Engineer: This site on Gp8 mixes greasy and aromatic side chains with charged ones, across loops and strands. A helical minibinder has to cover the greasy parts without burying polar groups unpaired.

The target is MAKDGKHVIHAGGIFANPQLHREGAAAADTPPGTIGFFDNTTKKFTASADGNEAAILYVANYDYLRCKTVDDIIKAGDWVVAFHPTPGVFFNVPAAAGTYTKGQPLSVANGRVKAVGTDESVRCYVEEDRPYTIATAGDLLRVVIK

The starting binder is HSEREELIRYIYRRAKRKLGELKQKFEGPRKNYFNLSEEERHQVRGAIQGEFDRIHFEMDEEIDRIREADQ

Predicted structure:
Amino acid sequence: MAKDGKHVIHAGGIFANPQLHREGAAAADTPPGTIGFFDNTTKKFTASADGNEAAILYVANYDYLRCKTVDDIIKAGDWVVAFHPTPGVFFNVPAAAGTYTKGQPLSVANGRVKAVGTDESVRCYVEEDRPYTIATAGDLLRVVIK
Amino acid sequence: HSEREELIRYIYRRAKRKLGELKQKFEGPRKNYFNLSEEERHQVRGAIQGEFDRIHFEMDEEIDRIREADQ
């Protein structure tokens, strides 16, 4: 069950160009907000294992085409519409368990954001107004794209 | 507080009803989606996503105001 304030994936910031999308079938069961890429061979949306598979990592939206919500996993083979990570956009994305503070740099592992580690690529920054604790891995954290 | 939680439950129920109405409104475009050109899909995605997001966003803002009033 989504927490308060976490019922959309496009969580704010710039709305002027929020319709830049890519789409394709999910390679595996895909929670809304998953960070991934479109595989060049299979053309499927694939959760990013380590944040390094592509220059651009996309954010899966919830399946509004089937009238689903952020609480509904997108099953393997089902259609994913994913956001282009436009600078200035706020997203709600799954995160590793931990406590996050505004401005903290984040990297990607297994389709989720986490605190950036040594020699890892920064993909986004925490955009929560107050320190925010993710108690359960996969719960949504608000981030901003730079 | 149980009164605030009852109001939050009401807000969720109202949002669910509005989402049901949108489901009906967009039934035709959704069923035809994979027959559309990319340009048509682009337009349909924008229209449908925007309406669903608006309902969810308004619900979240309303709940956030209720939670903040508790401070």

Analyst: Every structure and outcome here is computed, and none has been checked by experiment. Mutations are always in the binder, and each candidate is compared with the running best, initially the starting binder.

Engineer: Take Y12L+D53M. Tyr12 hydrogen-bonds to target Asp4 and rests on His7, while Asp53 touches target Val8 and bonds to Tyr62. How would you characterise the impact on the bound state?

Analyst: It is predicted to be destabilised. Leu12 reaches target Met1, and Met53 lies against target His10 and Phe15. Neither side chain can replace the old hydrogen bonds, which may explain the decline.

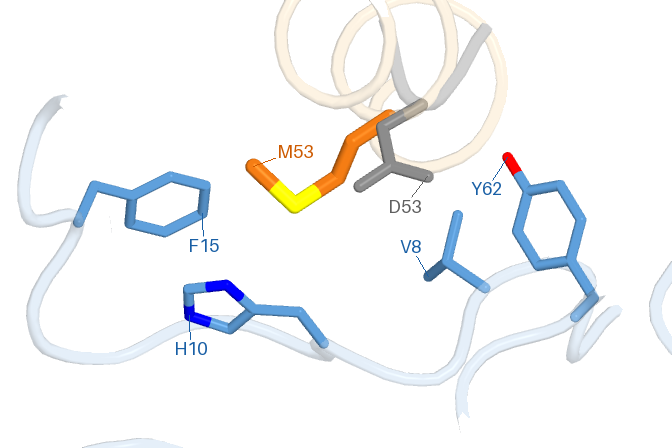
D53M with target Val8, His10, Phe15 and Tyr62; close-ups show the old side chain in gray, the new in orange and target residues in blue. The close-ups each come from a single predicted structure, whose polar contacts are dashed; the text goes by what most predictions agree on, which may be fewer bonds.

Engineer: Arg41 forms a salt bridge with target Glu23, and Ile63 touches target Asp4. Should I expect R41T+I63W to boost binding?

Analyst: No, expect a steep decline, with no reliable placement of the binder. Threonine cannot supply the charge pair, and tryptophan may crowd the Asp4 loop; either could be responsible.

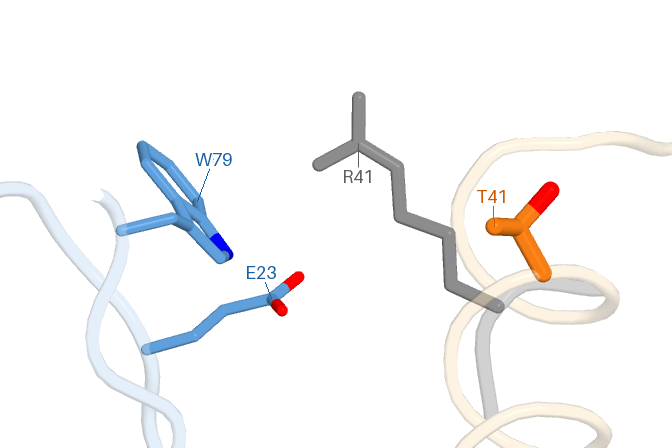
R41T, overlaid on the earlier pose, with target Glu23 and Trp79.

Engineer: R41M+I48R changes the same salt-bridging arginine, plus Ile48, which leans on target Tyr64. Better, worse or tie?

Analyst: Much worse, in the prediction, and the binding mode is uncertain. Plausibly the positive charge is misplaced, removed from beside target Glu23 and added at a hydrophobic contact.

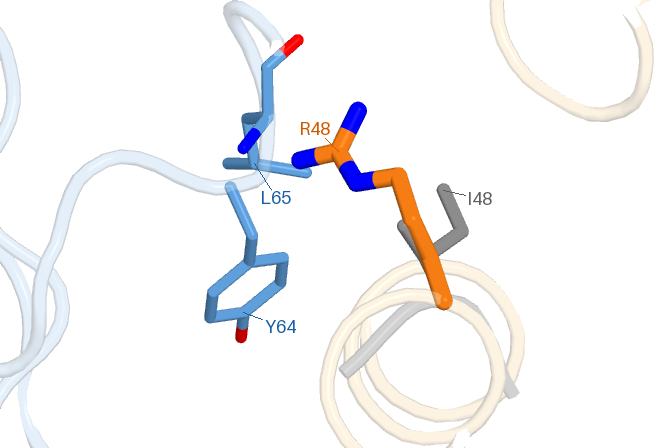
I48R, overlaid on the earlier pose, with target Tyr64 and Leu65.

Engineer: Arg45 also pairs with target Glu23 and covers Val81. What does R45A+I48R, again replacing the isoleucine at target Tyr64, do to the bound state?

Analyst: The modelled complex is strongly destabilised, with no trustworthy pose. Arg48 is a recurring suspect, but alanine also gives up both charge and reach, so the blame stays unassigned.

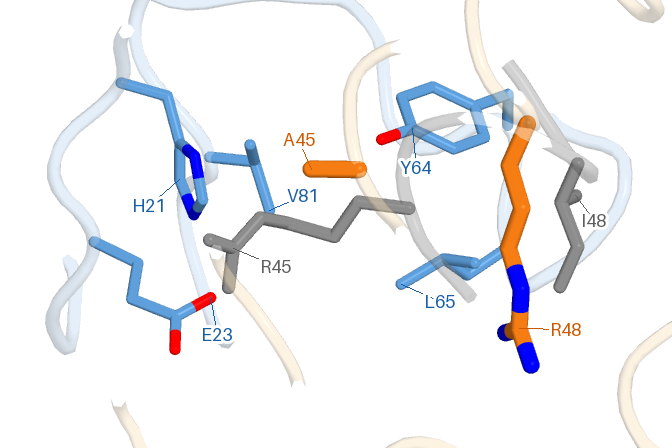
R45A+I48R with target His21, Glu23, Tyr64, Leu65 and Val81.

Engineer: In I48M+F57Y, Ile48 starts against target Tyr64, and Phe57 only grazes target Val8 and Ala11. Is a boost likely?

Analyst: Yes, a large one is predicted, and this becomes the running best. Met48 spans target Tyr64 and Leu65. Tyr57 contacts target Val8 and Phe15 and hydrogen-bonds to the His10 backbone. A flexible hydrophobic chain and an added hydroxyl could each help, apparently outweighing hydrogen bonds lost from binder Tyr12, Arg30 and Gln49.

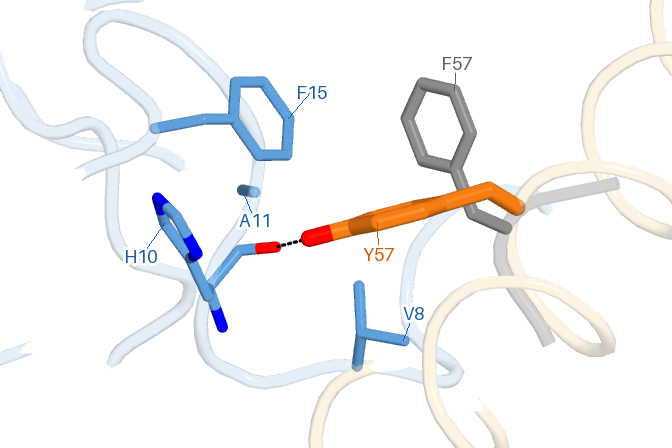
F57Y with target Val8, His10, Ala11 and Phe15.

Engineer: With those carried forward, how would you tag D53E+D60T? Asp53 touches target Val8 and bonds to Tyr62; Asp60 sits against target Gly5 and bonds to His7.

Analyst: Predicted much worse. Glu53 and Thr60 only brush the target, and both hydrogen bonds disappear. Glu53 keeps the charge, so reach may matter there, though the threonine could equally be the problem.

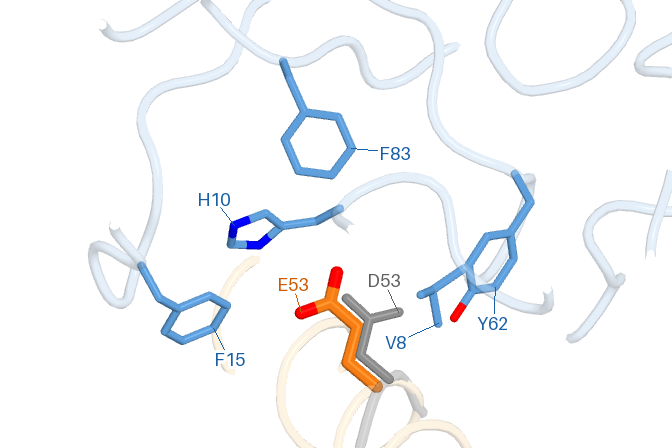
D53E with target Val8, His10, Phe15, Tyr62 and Phe83.

Engineer: M48F+D53E changes the methionine across target Tyr64 and Leu65, and the aspartate bonded to target Tyr62. How does the bound state respond?

Analyst: It is computed to be greatly destabilised, and the pose is unreliable. A rigid ring may fit poorly where methionine can bend, but Glu53 has already appeared in a poor candidate.

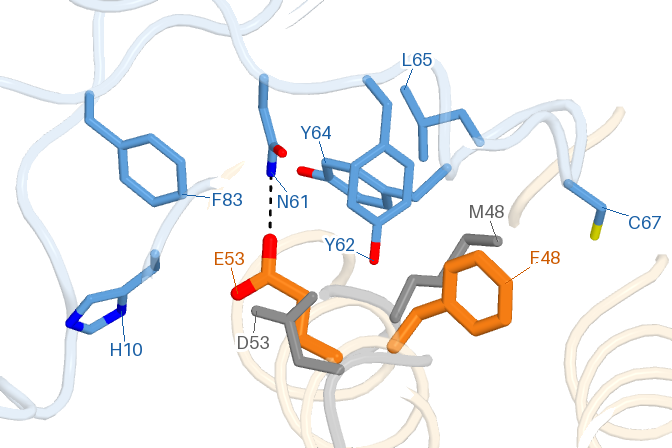
M48F+D53E with target His10, Asn61, Tyr62, Tyr64, Leu65, Cys67 and Phe83.

Engineer: Should I expect a boost from R41H+D53L? Arg41 pairs with target Glu23, and Asp53 meets target Val8 and Tyr62.

Analyst: No, expect a sharp drop, without a dependable pose. Histidine is shorter than arginine and mostly neutral, and leucine's side chain cannot hydrogen-bond, so both polar links are probably compromised.

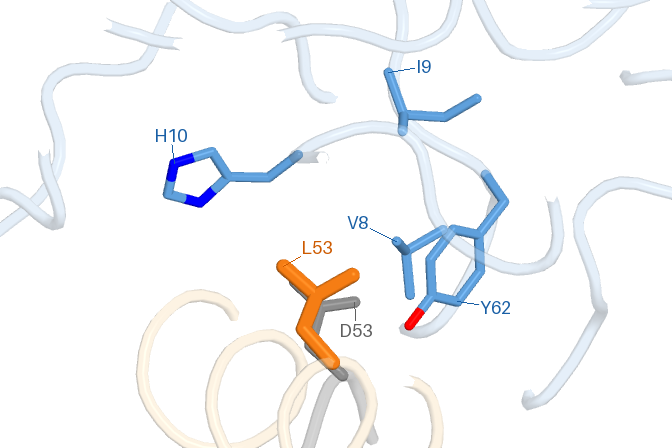
D53L, overlaid on the earlier pose, with target Val8, Ile9, His10 and Tyr62.

Engineer: Phe52 nestles against target Tyr62, Tyr64 and Cys67, next to Asp53 and its bond to that tyrosine at 62. Tag F52H+D53W.

Analyst: Much worse, as modelled. His52 keeps those neighbours and bonds to the target's Tyr64 backbone; Trp53 touches target Val8 and Phe15 and bonds to the His10 backbone. However, binder Gln49 loses target His21 and Phe83. The bulky indole may disturb the neighbouring fit.

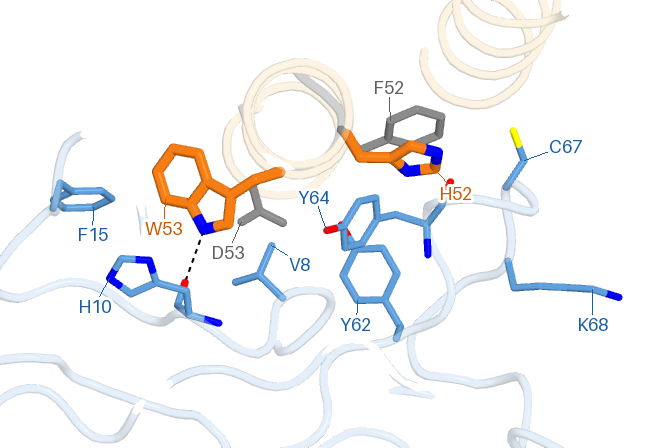
F52H+D53W with target Val8, His10, Phe15, Tyr62, Tyr64, Cys67 and Lys68.

Engineer: What is the impact of Q24E+F52I? Gln24 has no lasting target contact, and Phe52 lies against target Tyr62, Tyr64 and Cys67.

Analyst: The bound state is predicted to be stabilised, making this the running best. Glu24 also stays clear of the target, while Ile52 touches target Val8 and Tyr64. The pose shifts: binder Tyr12 gains target Asp4 and Gly5, and Met48 leaves target Leu65. A smaller hydrophobic residue may let the helices reseat, though Glu24 could contribute indirectly.

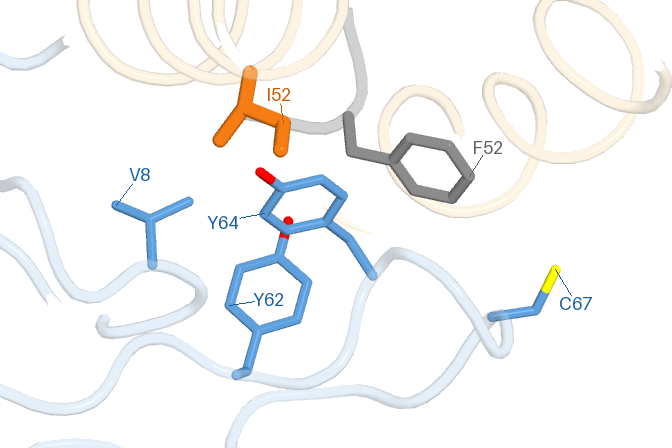
F52I with target Val8, Tyr62, Tyr64 and Cys67.

Engineer: In that new pose, Leu19 covers target His7 and Val8, and Met59 skims target Gly5 and His7. Would L19S+M59I boost binding?

Analyst: No, a large decline is expected. Neither new residue keeps a steady contact, and binder Tyr12 loses its hold on target Asp4. Serine probably leaves too little hydrophobic surface against this loop, although Ile59 may share the blame.

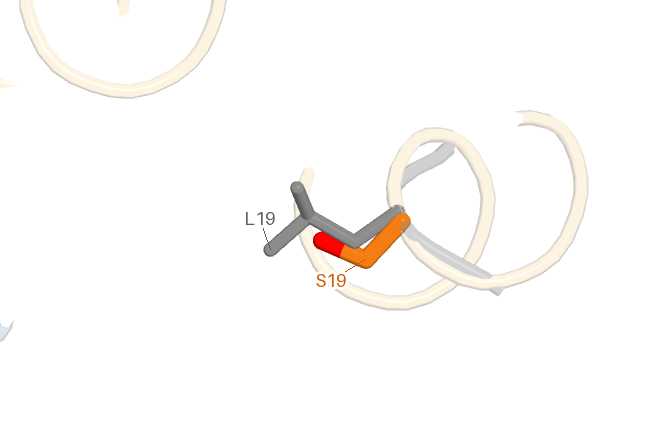
L19S, with the old binder overlaid on the new pose and no target residue near enough to draw.

Engineer: Tyr12 now touches target Asp4 and Gly5, with backbone hydrogen bonds involving Asp4 and His7. Lys16 also lies along that histidine. Which tag does Y12L+K16T get?

Analyst: Predicted much worse, with no credible docking. Both replacements are shorter, so the first helix may no longer reach this loop.

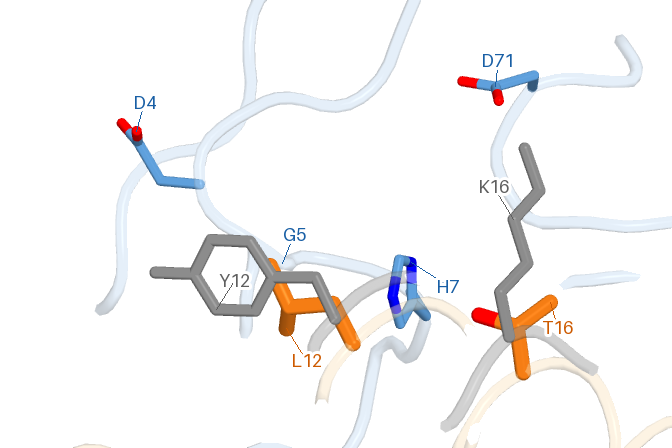
Y12L+K16T, overlaid on the earlier pose, with target Asp4, Gly5, His7 and Asp71.

Engineer: Y12F+Q49N alters the tyrosine at the target's Asp4 loop, plus Gln49, which bonds to target Asn61 and touches Phe83. What happens to the bound state?

Analyst: It is heavily destabilised in the prediction, and the placement is doubtful. Only a hydroxyl and a methylene are removed, suggesting that at least one hydrogen bond depends on exact chemistry or reach.

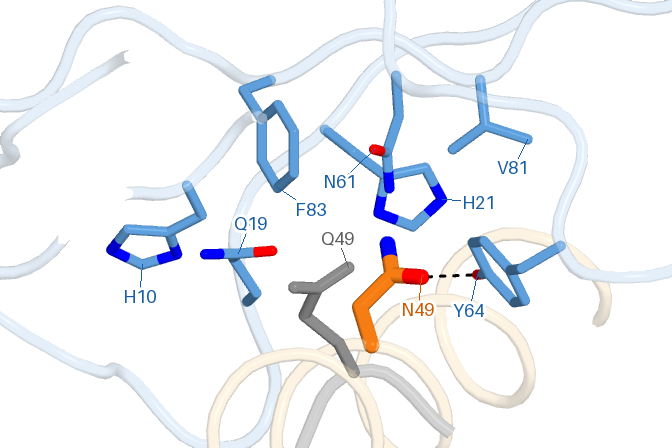
Q49N with target His10, Gln19, His21, Asn61, Tyr64, Val81 and Phe83.

Engineer: Should Y12V+D53Q raise affinity? Tyr12 holds the target's Asp4 loop, and Asp53 now touches and bonds to target His10.

Analyst: No, expect a marked fall. Gln53 still bonds to target His10, adding its backbone and Phe15. But Val12 makes no stable contact, and binder Lys16 and Leu19 come off target His7. The first helix's lost grip seems to outweigh those gains.

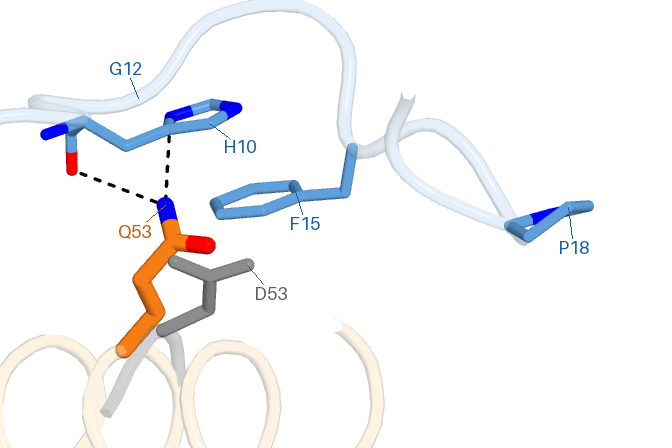
D53Q with target His10, Gly12, Phe15 and Pro18.

Engineer: His42 touches target Gln19, while Gln49 meets target Asn61 and Phe83. Is H42Y+Q49S better, worse or a tie?

Analyst: Computed to be much worse. Tyr42 moves to target Pro18, and Ser49 keeps the Asn61 bond but trades Phe83 for Tyr64. Binder Tyr12 loses target Asp4 and Gly5, so these local changes may unsettle the far end.

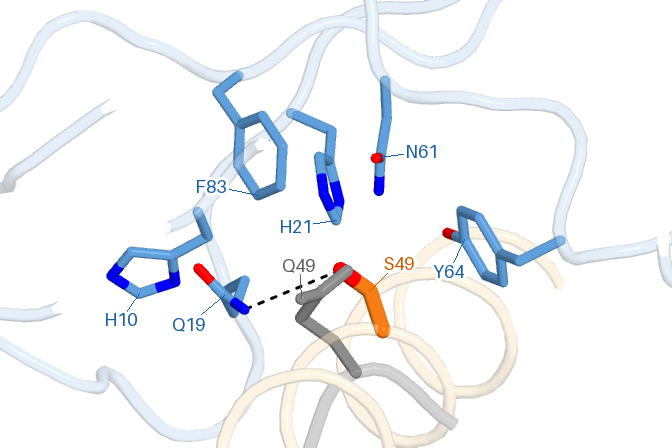
Q49S with target His10, Gln19, His21, Asn61, Tyr64 and Phe83.

Engineer: Phe34 rests on target Trp79, and Arg45 lies over target His21 and Val81 while pairing with Glu23. How would you characterise F34V+R45F?

Analyst: Strongly destabilising, by prediction. Val34 falls out of contact. Phe45 covers target His21, Val81 and Phe83 but cannot form the salt bridge. The added packing apparently fails to repay the lost charge pair and aromatic contact.

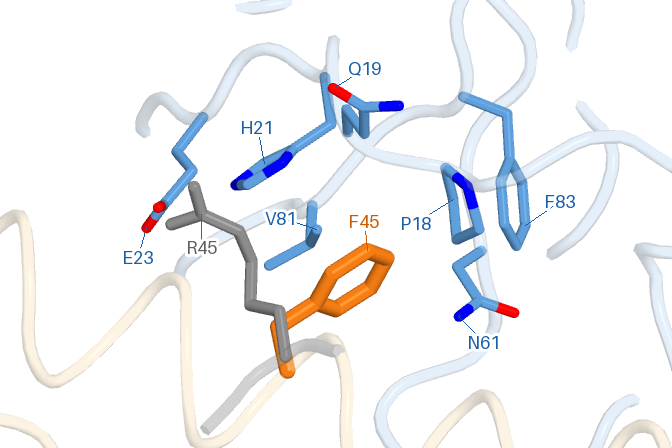
R45F with target Pro18, Gln19, His21, Glu23, Asn61, Val81 and Phe83.

Engineer: Ala15 just grazes target His7, and Leu19 covers target His7 and Val8. Should I expect a boost from A15L+L19F?

Analyst: No, expect a decline. Leu15 contacts target His7, Phe19 keeps only Val8, and binder Tyr12 loses its hydrogen bonds to the loop. The extra bulk may nudge the helix out of position.

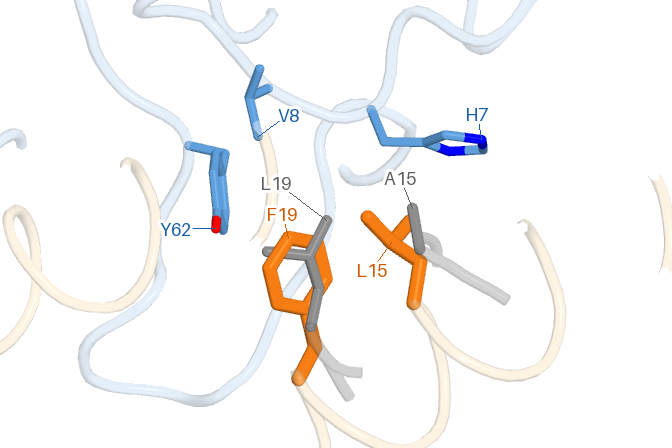
A15L+L19F with target His7, Val8 and Tyr62.

Engineer: Tag K16Q+Q49D. Lys16 lies along target His7, and Gln49 engages target Asn61 and Phe83.

Analyst: Much worse, in the model. Gln16 has no persistent contact, and Asp49 bonds to target His21 and Tyr64 in place of its old partners. Binder Tyr12 and Leu19 also lose ties to the His7 loop, which the new bonds seemingly cannot offset.

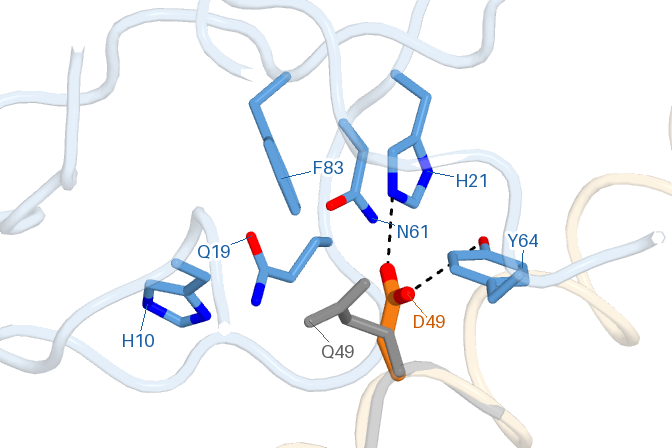
Q49D with target His10, Gln19, His21, Asn61, Tyr64 and Phe83.

Engineer: Which design comes out best overall?

Analyst: The one carrying Q24E+I48M+F52I+F57Y, predicted to be far better than the start, with a confidently modelled interface.

Its sequence is HSEREELIRYIYRRAKRKLGELKEKFEGPRKNYFNLSEEERHQVRGAMQGEIDRIHYEMDEEIDRIREADQ

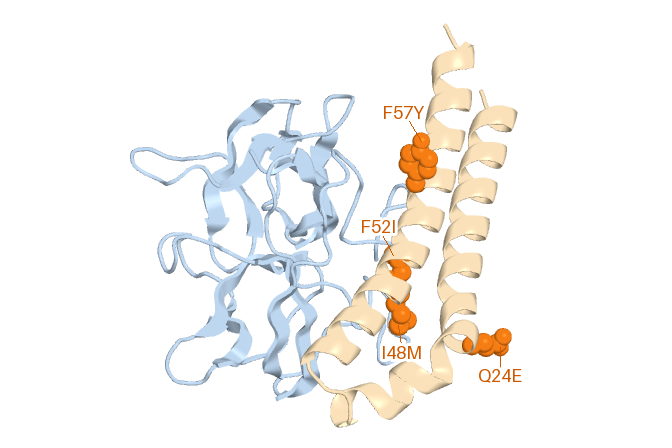
The final complex, with the target pale blue, the binder pale orange and side chains that differ from the start as orange spheres.

Engineer: So what does this target want from a binder?

Analyst: The predictions favor a hydrophobic centre with well-placed polar groups around it, though paired mutations make each assignment an inference. Flexible Met48 and compact Ile52 cover target Tyr64, with Ile52 also reaching Val8. Tyr57 arrives with the large gain but is not among the final contacts, so its role is uncertain.

On the first helix, they favor Tyr12, long Lys16 and medium-sized Leu19 along the target loop from Asp4 to Val8, and aromatic Phe34 on target Trp79. On the second, they favor positive Arg41 and Arg45 at target Glu23, Gln49 reaching target Asn61 and Phe83, and short, acidic Asp53 at target His10. Binder Asp60 also pairs with target Arg142.

They argue against removing those arginines, shortening residues 12, 16 or 49, enlarging residue 53, or putting a charge or ring at 48. Above all, they disfavor gaining a local contact at the price of the grip on the target's His7 loop.